Nanobody substitutions at a cobaltochelatase interface

Target, cobaltochelatase from Cyanobacteriota: MHRIPATPGGWNPDTEGVIFIEQNPAPIIFITSADTDIQTTAACLEKLPEDFPSMRVVNLLQLQQELTIDTYAEEVLSHAKVIILRLLGGRSYWSYGLEVCKDTVSQTNASLFILPGDDRPDAELFSQSNMSISQVNLLWRYLTEGGVENFANGFKFIANTCLNTNYSYQLPLEIPRLGIYSCFN

Starting nanobody (VHH): DVQLQESGGGSVQAGGSLTLSCTASGLTSRYFVTGWYRQAPGKERELIATITSFGFTKYKDSVQGRFIITRDNTGDNTKSTVTLQMNRLKPEDTAVYYCNTIEARTFEETWGQGTRVTVSS

Here is the predicted structure of the unmutated complex.
Amino acid sequence: MHRIPATPGGWNPDTEGVIFIEQNPAPIIFITSADTDIQTTAACLEKLPEDFPSMRVVNLLQLQQELTIDTYAEEVLSHAKVIILRLLGGRSYWSYGLEVCKDTVSQTNASLFILPGDDRPDAELFSQSNMSISQVNLLWRYLTEGGVENFANGFKFIANTCLNTNYSYQLPLEIPRLGIYSCFN
Amino acid sequence: DVQLQESGGGSVQAGGSLTLSCTASGLTSRYFVTGWYRQAPGKERELIATITSFGFTKYKDSVQGRFIITRDNTGDNTKSTVTLQMNRLKPEDTAVYYCNTIEARTFEETWGQGTRVTVSS
Repeated sequence: MHRIPATPGGWNPDTEGVIFIEQNPAPIIFITSADTDIQTTAACLEKLPEDFPSMRVVNLLQLQQELTIDTYAEEVLSHAKVIILRLLGGRSYWSYGLEVCKDTVSQTNASLFILPGDDRPDAELFSQSNMSISQVNLLWRYLTEGGVENFANGFKFIANTCLNTNYSYQLPLEIPRLGIYSCFN
Repeated sequence: DVQLQESGGGSVQAGGSLTLSCTASGLTSRYFVTGWYRQAPGKERELIATITSFGFTKYKDSVQGRFIITRDNTGDNTKSTVTLQMNRLKPEDTAVYYCNTIEARTFEETWGQGTRVTVSS
């Protein structure tokens, strides 16, 4: 853990939440606050083709401090071709980080997907993506239905759409579970 | 190398206003955070206001509503000017005011030399 400076963003002396995230860059970056997303992504890597583009997943809770996300953007996000954000509670819970991501892709021309973290569609979040509404909604369906197969197909969709690959993938499969399918159907 | 130049200090009567400026040069990071600190005689230096690259601000309660921090976003990331507009000044605002920057890429902290503000009743 690196030394915490007396940072302006930590105007409370409790700037102990500022950290440096050591993560190698990759073309696909997935930022999510859901542990299940992280676990499912890790599990689906074994089912993806051996030549699949590298991916990184990071817990959004580690990126809450302004200086931390600023640094992550300069070291990691600036090299990404695709950034996927899954925001629990809408934009108001991570408004600074969202601005950093939007600024980054405006400079790099990377694809940006902004998705709600719950099972309610959010047209305002979708519209802040730089991809078409149908593309953003399709990715969201993969992740909301969940499970290793849907995640793997979602990442193949991303690679084909954003990284000029040509993988075979299926449309989202409804996973048997108790729950409501969102009103976007 | 980052260098900071503060200006705008001086003496003013209670109820008056002053504007401090902090000009940074030599910035290499796209993102950086600028803060204003103050140190009253016999007291520890305290953070009073911050502004991020996108203009997000935070204020210490004792200055909230009276002080306004702003950034000149001219698009030149090698040079930055941040201002602190101090309104309705009180004698307890008397201090040396320092600006500080932290660059995101290096975590390097740079301090200005300070500018004195005296508020007389």

The site is a largely helical surface of the target. It combines acidic residues (E66, D70, E74, E99, D103) with nonpolar and aromatic ones (L67, A73, Y96, V100), while loops contribute W11 and F20. All three nanobody CDRs reach it. Numbering is sequential along each chain, not by an antibody scheme, and substitutions always refer to the binder. The structures and binding effects described here are computed, and none is measured.

Trial 1. S29->N + F56->A + N100->L ranks far worse than the starting design, with no reliable pose. In the start, CDR2 residue F56 rests against target S95 and Y96, whereas binder S29 only grazes target E74 and binder N100 makes no lasting contact. Removing the ring is a plausible cause, but the three substitutions cannot be separated here.

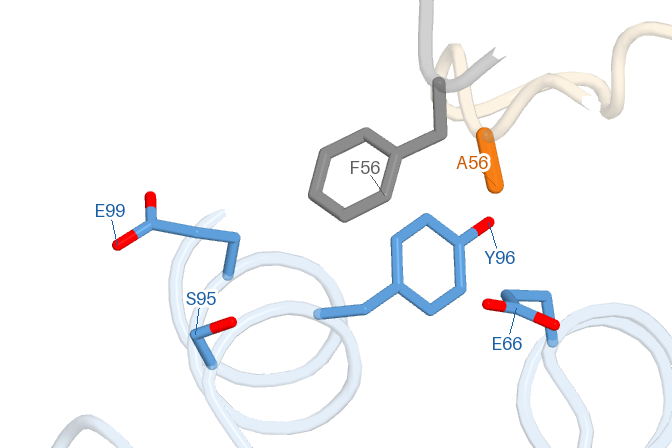
F56->A beside target E66, S95, Y96 and E99, with the old side chain gray, the new one orange and target residues blue. These views use one predicted model apiece and draw its polar contacts as dashes; the discussion ignores those that don't recur across predictions.

Trial 2. V33->I + G55->D is predicted to be beneficial and becomes the best design so far. In CDR1, V33 hardly reaches target L67 and D70, but the larger isoleucine packs against W11, E66 and L67. CDR2 position 55 has no stable contact before or after. Better nonpolar filling at 33 is the likelier explanation, though neither substitution is tested alone.

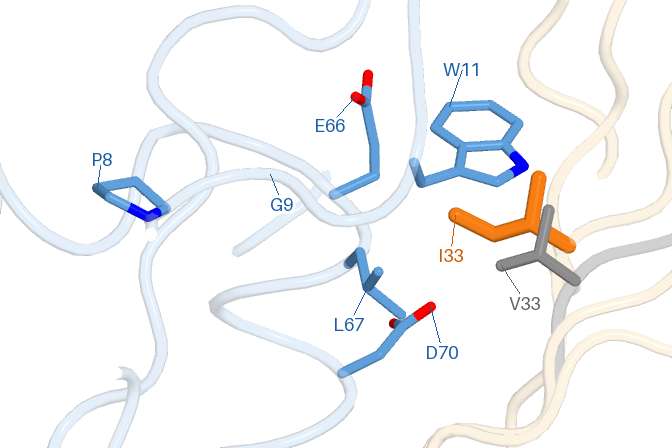
V33->I among target P8, G9, W11, E66, L67 and D70.

Trial 3. S29->L is computed to be unfavorable and is dropped. Like serine, leucine at this CDR1 position only brushes target E74. The pose moves: binder K58 and K60 meet target W11, binder I102 leaves it, and binder R105 gains a backbone hydrogen bond with target T71. These exchanges do not clearly explain the decline.

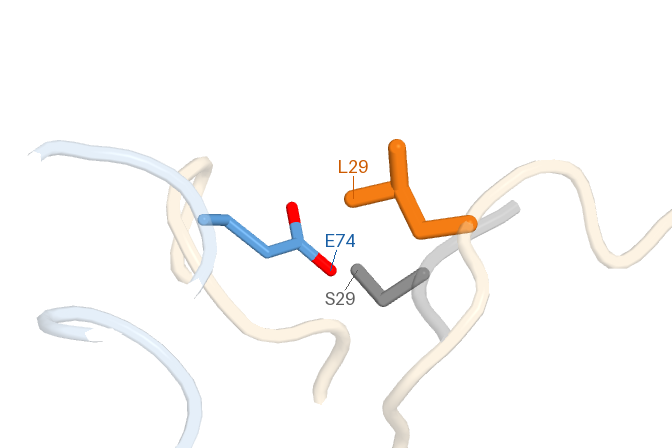
S29->L near target E74.

Trial 4. Y31->E ranks far worse, and no dependable pose emerges. The CDR1 tyrosine lies against target D70, A73, E74, V100 and D103, hydrogen bonds to D103 and T104, and makes a backbone hydrogen bond with E74. Glutamate probably both forfeits the ring's packing and is repelled by the surrounding carboxylates.

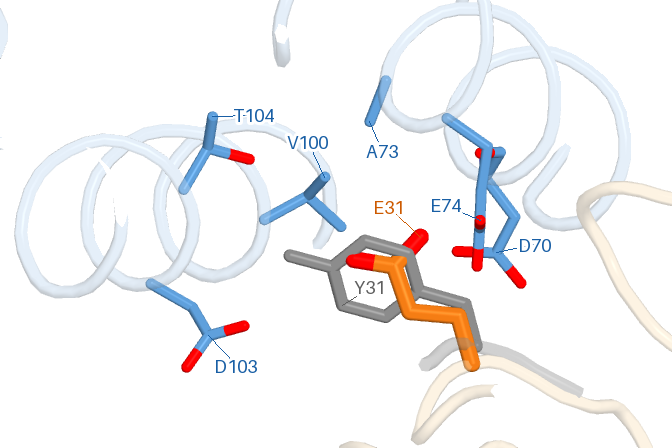
Y31->E laid onto the earlier design's pose, with target D70, A73, E74, V100, D103 and T104.

Trial 5. Y31->D + I33->L is predicted to be strongly deleterious, again without a credible pose. Aspartate brings negative charge to the same acidic patch, which by analogy with trial 4 could be enough. Whether leucine can replace binder I33 against target W11, E66 and L67 remains open.

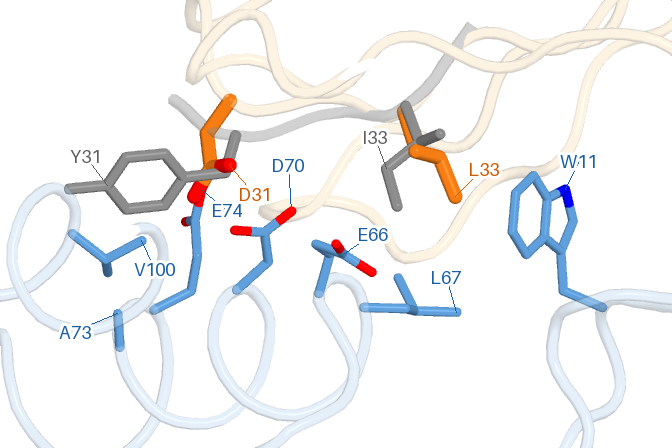
Y31->D + I33->L laid onto the earlier design's pose, with target W11, E66, L67, D70, A73, E74 and V100.

Trial 6. F107->L ranks better and is carried forward. In CDR3, the phenylalanine packs against target F20 and T71, while leucine keeps F20 and trades T71 for L67. A smaller, flexible hydrocarbon side chain may fit between these two hydrophobic residues more easily than a rigid ring.

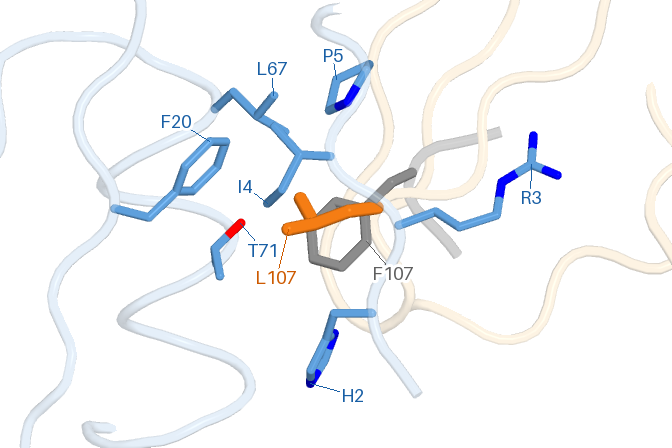
F107->L with target H2, R3, I4, P5, F20, L67 and T71.

Trial 7. L107->N is predicted to be harmful, so leucine stays. Asparagine still touches target F20 but loses L67, and the binder shifts. The two side chains are similar in size, which suggests that the polar amide is a poor match for this nonpolar patch.

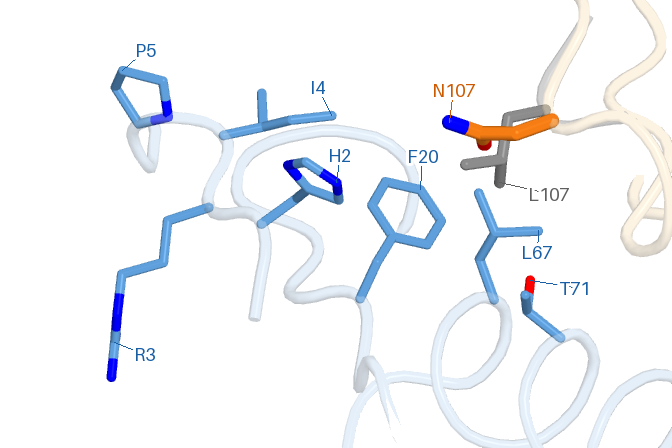
L107->N with target H2, R3, I4, P5, F20, L67 and T71.

Trial 8. Y31->K + F54->L + T57->A is computed to be favorable, and all three enter the best design so far. Lysine keeps packing against target D70, A73 and V100 and forms a salt bridge with D103, but gives up tyrosine's hydrogen bonds. Target E74 gains a hydrogen bond from binder S29 while losing its links to binder R30 and R105. In CDR2, L54 covers the same target residues as phenylalanine (Y96, E99, V100, D103), and position 57 stays out of steady contact. This trial alone cannot assign the gain.

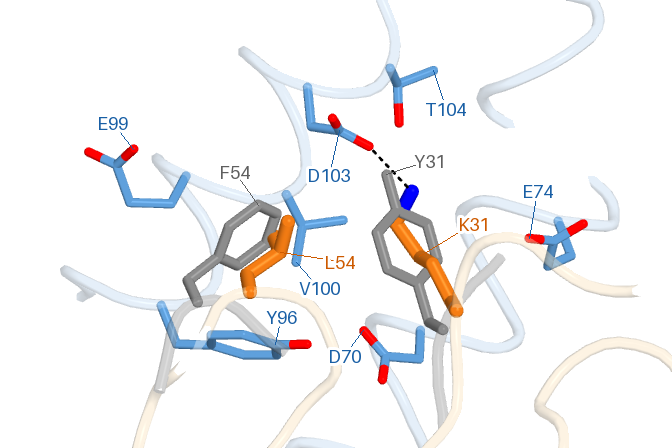
Y31->K + F54->L with target D70, E74, Y96, E99, V100, D103 and T104.

Trial 9. The reversion K31->Y ranks better and is kept. Tyrosine recovers its packing and its hydrogen bonds with target E74, D103 and T104, and adds one to the T104 backbone. Binder R30 and R105 return to E74 as S29 lets go. A ring with a hydroxyl apparently offers more than lysine's salt bridge, so the gain in trial 8 probably came from F54->L, T57->A or both.

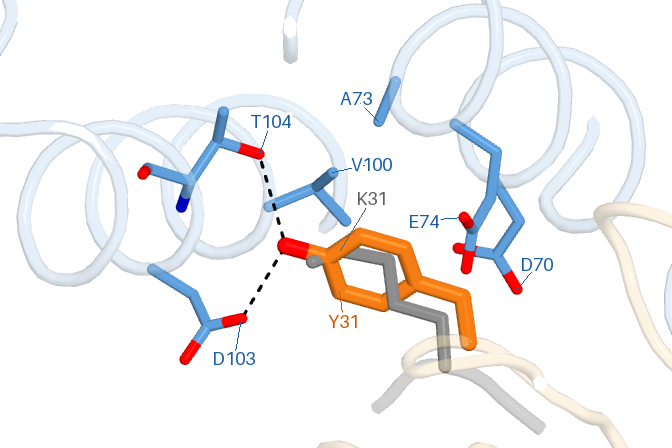
K31->Y with target D70, A73, E74, V100, D103 and T104.

Trial 10. S29->Y + L54->Y + A104->Y is computed to be highly unfavorable and yields no trustworthy pose. Beforehand, binder S29 skims target E74, L54 lies on Y96, E99, V100 and D103, and CDR3 residue A104 sits against D70 and T71. Added bulk may crowd the interface, but no single tyrosine can be blamed.

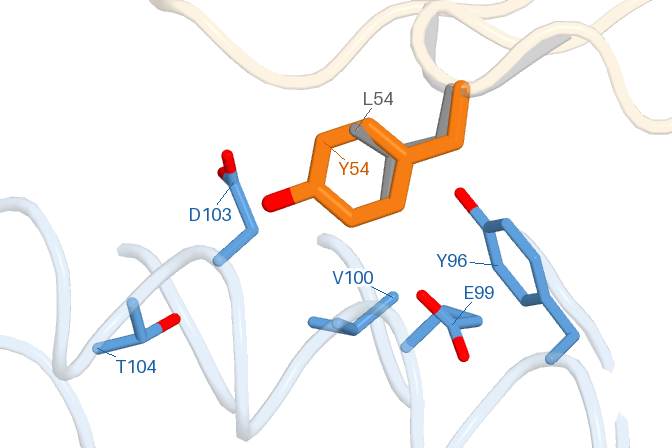
L54->Y laid onto the earlier design's pose, with target Y96, E99, V100, D103 and T104.

Trial 11. L54->V is predicted to be neutral, and leucine is retained. Valine reaches the same target residues, Y96, E99, V100 and D103. Elsewhere, binder Y37 picks up target G10 and binder K60 leaves W11. Position 54 seems to be served by a modest nonpolar side chain, with no need for a ring.

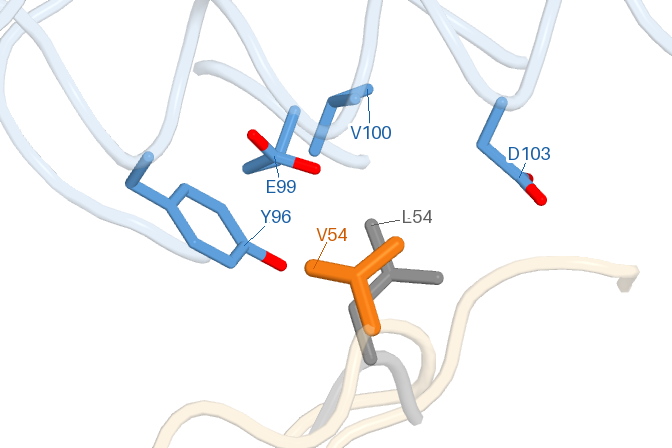
L54->V with target Y96, E99, V100 and D103.

Trial 12. S29->N ranks about level with the best design so far and is not adopted. Asparagine, like serine, scarcely meets target E74, although the pose shifts and binder Y31 loses its bond to the target T104 backbone. This tolerance, albeit in a later design, points toward F56->A or N100->L as the trouble in trial 1.

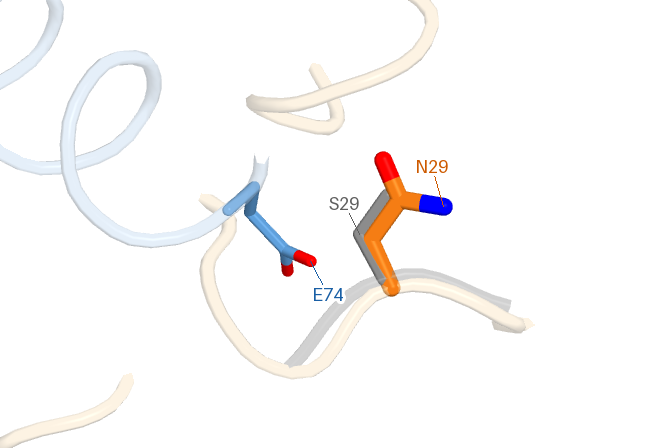
S29->N near target E74.

Trial 13. L54->P + Y59->E is predicted to be very harmful. Proline loses all of leucine's packing, and CDR2 position 59 loses its faint touch on target W11. Binder S53 gains a hydrogen bond to target E99, but binder D55 also comes close to that like charge. Binder K58 stops packing on target E66, and Y31 loses its T104 backbone bond. Proline may distort CDR2, though the added glutamate could contribute too.

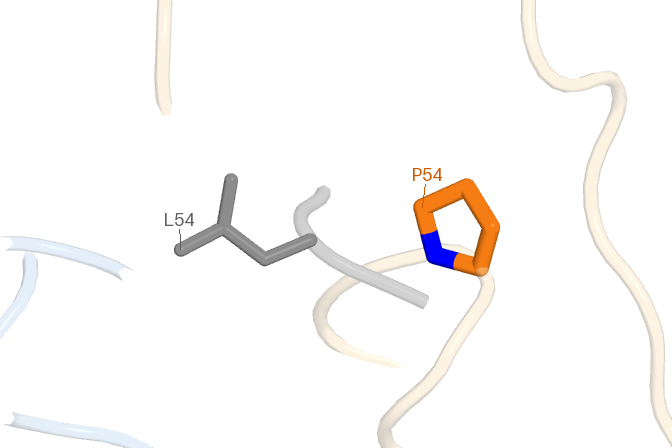
L54->P with the old binder laid onto the new pose, where no target residue is close enough to be drawn.

Trial 14. Y31->R + E103->L + L107->F ranks worse and is set aside. Arginine forms a salt bridge with target D103 and keeps hydrogen bonds with E74 and T104, but loses V100. Binder position 103, in CDR3, has no steady contact either way. In a shifted pose, binder F107 meets target A6, L67 and T71 but not F20. Trials 6 and 9 suggest that the changes at 107 and 31 could both carry a cost.

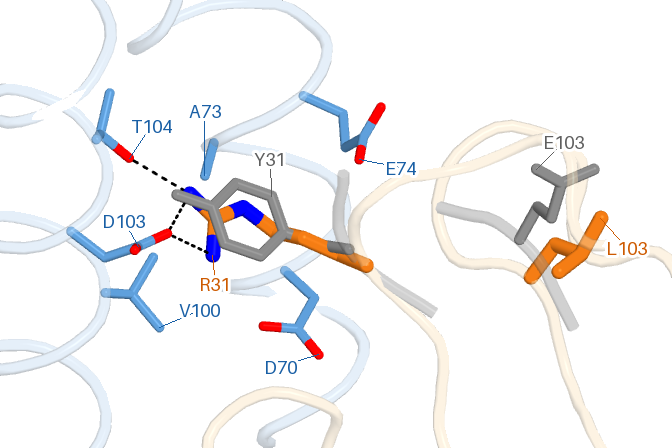
Y31->R + E103->L with target D70, A73, E74, V100, D103 and T104.

Trial 15. A104->W is computed to be severely unfavorable, leaving no convincing pose. The alanine's methyl group packs against target D70 and T71, where there is probably no room for an indole. Similar crowding by tyrosine at binder 104 could account for trial 10.

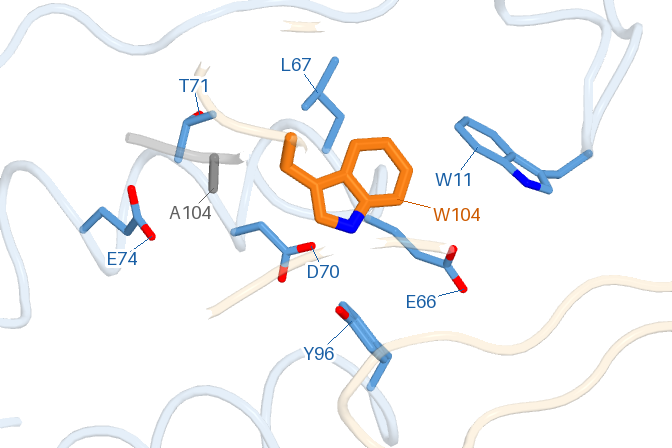
A104->W with target W11, E66, L67, D70, T71, E74 and Y96.

Trial 16. F56->H + E109->G is predicted to be harmless but brings no clear gain, and is not kept. Histidine retains target Y96, gives up S95 and E99, and packs against and hydrogen bonds to E66. As the pose shifts, binder T52 gains a hydrogen bond to Y96, while K58 loses its E66 salt bridge and K60 leaves W11. CDR3 position 109 has no stable contact in either form. The gains and losses may roughly cancel.

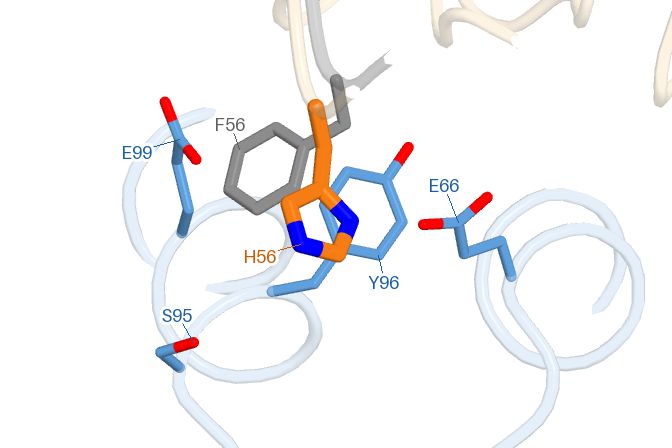
F56->H with target E66, S95, Y96 and E99.

Trial 17. Y31->S is predicted to be deleterious and is discarded. Serine keeps only the packing on target D70 and the backbone hydrogen bond with E74. Its hydroxyl is presumably too close to the main chain to reach D103 and T104, and no ring remains to cover A73 and V100.

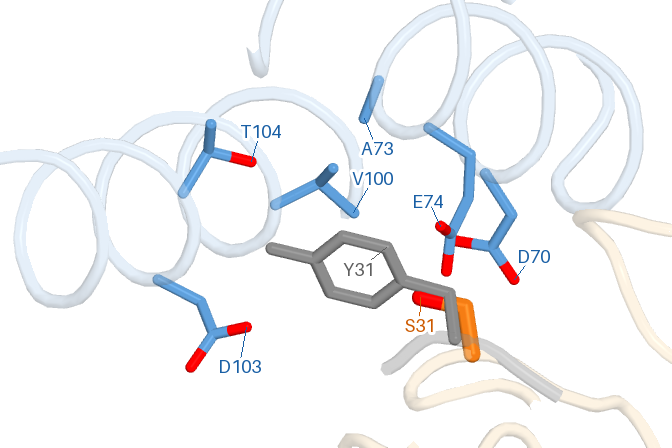
Y31->S with target D70, A73, E74, V100, D103 and T104.

The overall best is the design from trial 9, carrying V33->I + F54->L + G55->D + T57->A + F107->L. It ranks far better than the start, and its interface is modelled with confidence.

Final sequence: DVQLQESGGGSVQAGGSLTLSCTASGLTSRYFITGWYRQAPGKERELIATITSLDFAKYKDSVQGRFIITRDNTGDNTKSTVTLQMNRLKPEDTAVYYCNTIEARTLEETWGQGTRVTVSS

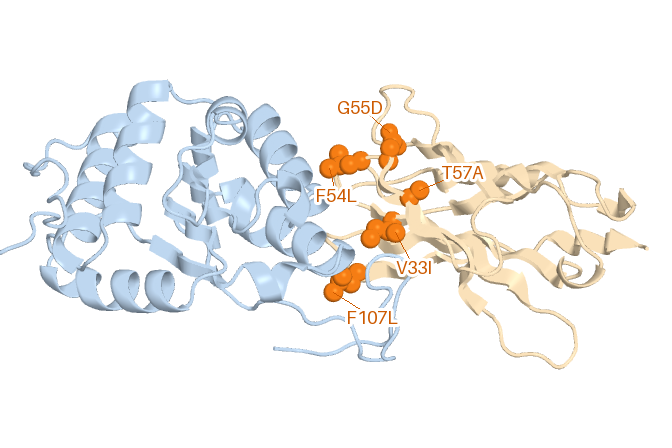
The whole final complex, with the target pale blue, the binder pale orange and side chains that differ from the start as orange spheres.

For this target, the predictions favor nonpolar packing supported by well-placed hydrogen bonds. Binder position 31 prefers tyrosine, which covers target A73 and V100 while bonding to D103 and T104. Around target L67, the favored design has isoleucine at binder 33 and leucine at 107, the latter also reaching F20. Leucine or valine suits binder 54, and phenylalanine or perhaps histidine suits 56, both positions lying against target Y96. Alanine fits at 104, and a small polar residue at 29. Binder R30 and K58 form salt bridges with target D103 and E66, though neither is varied.

The predictions argue against negative charge or serine at binder 31, and even a positive charge there appears second to tyrosine despite the acidic surroundings. They also disfavor a large ring at 104, asparagine at 107, leucine at 29 and, less certainly, proline at 54.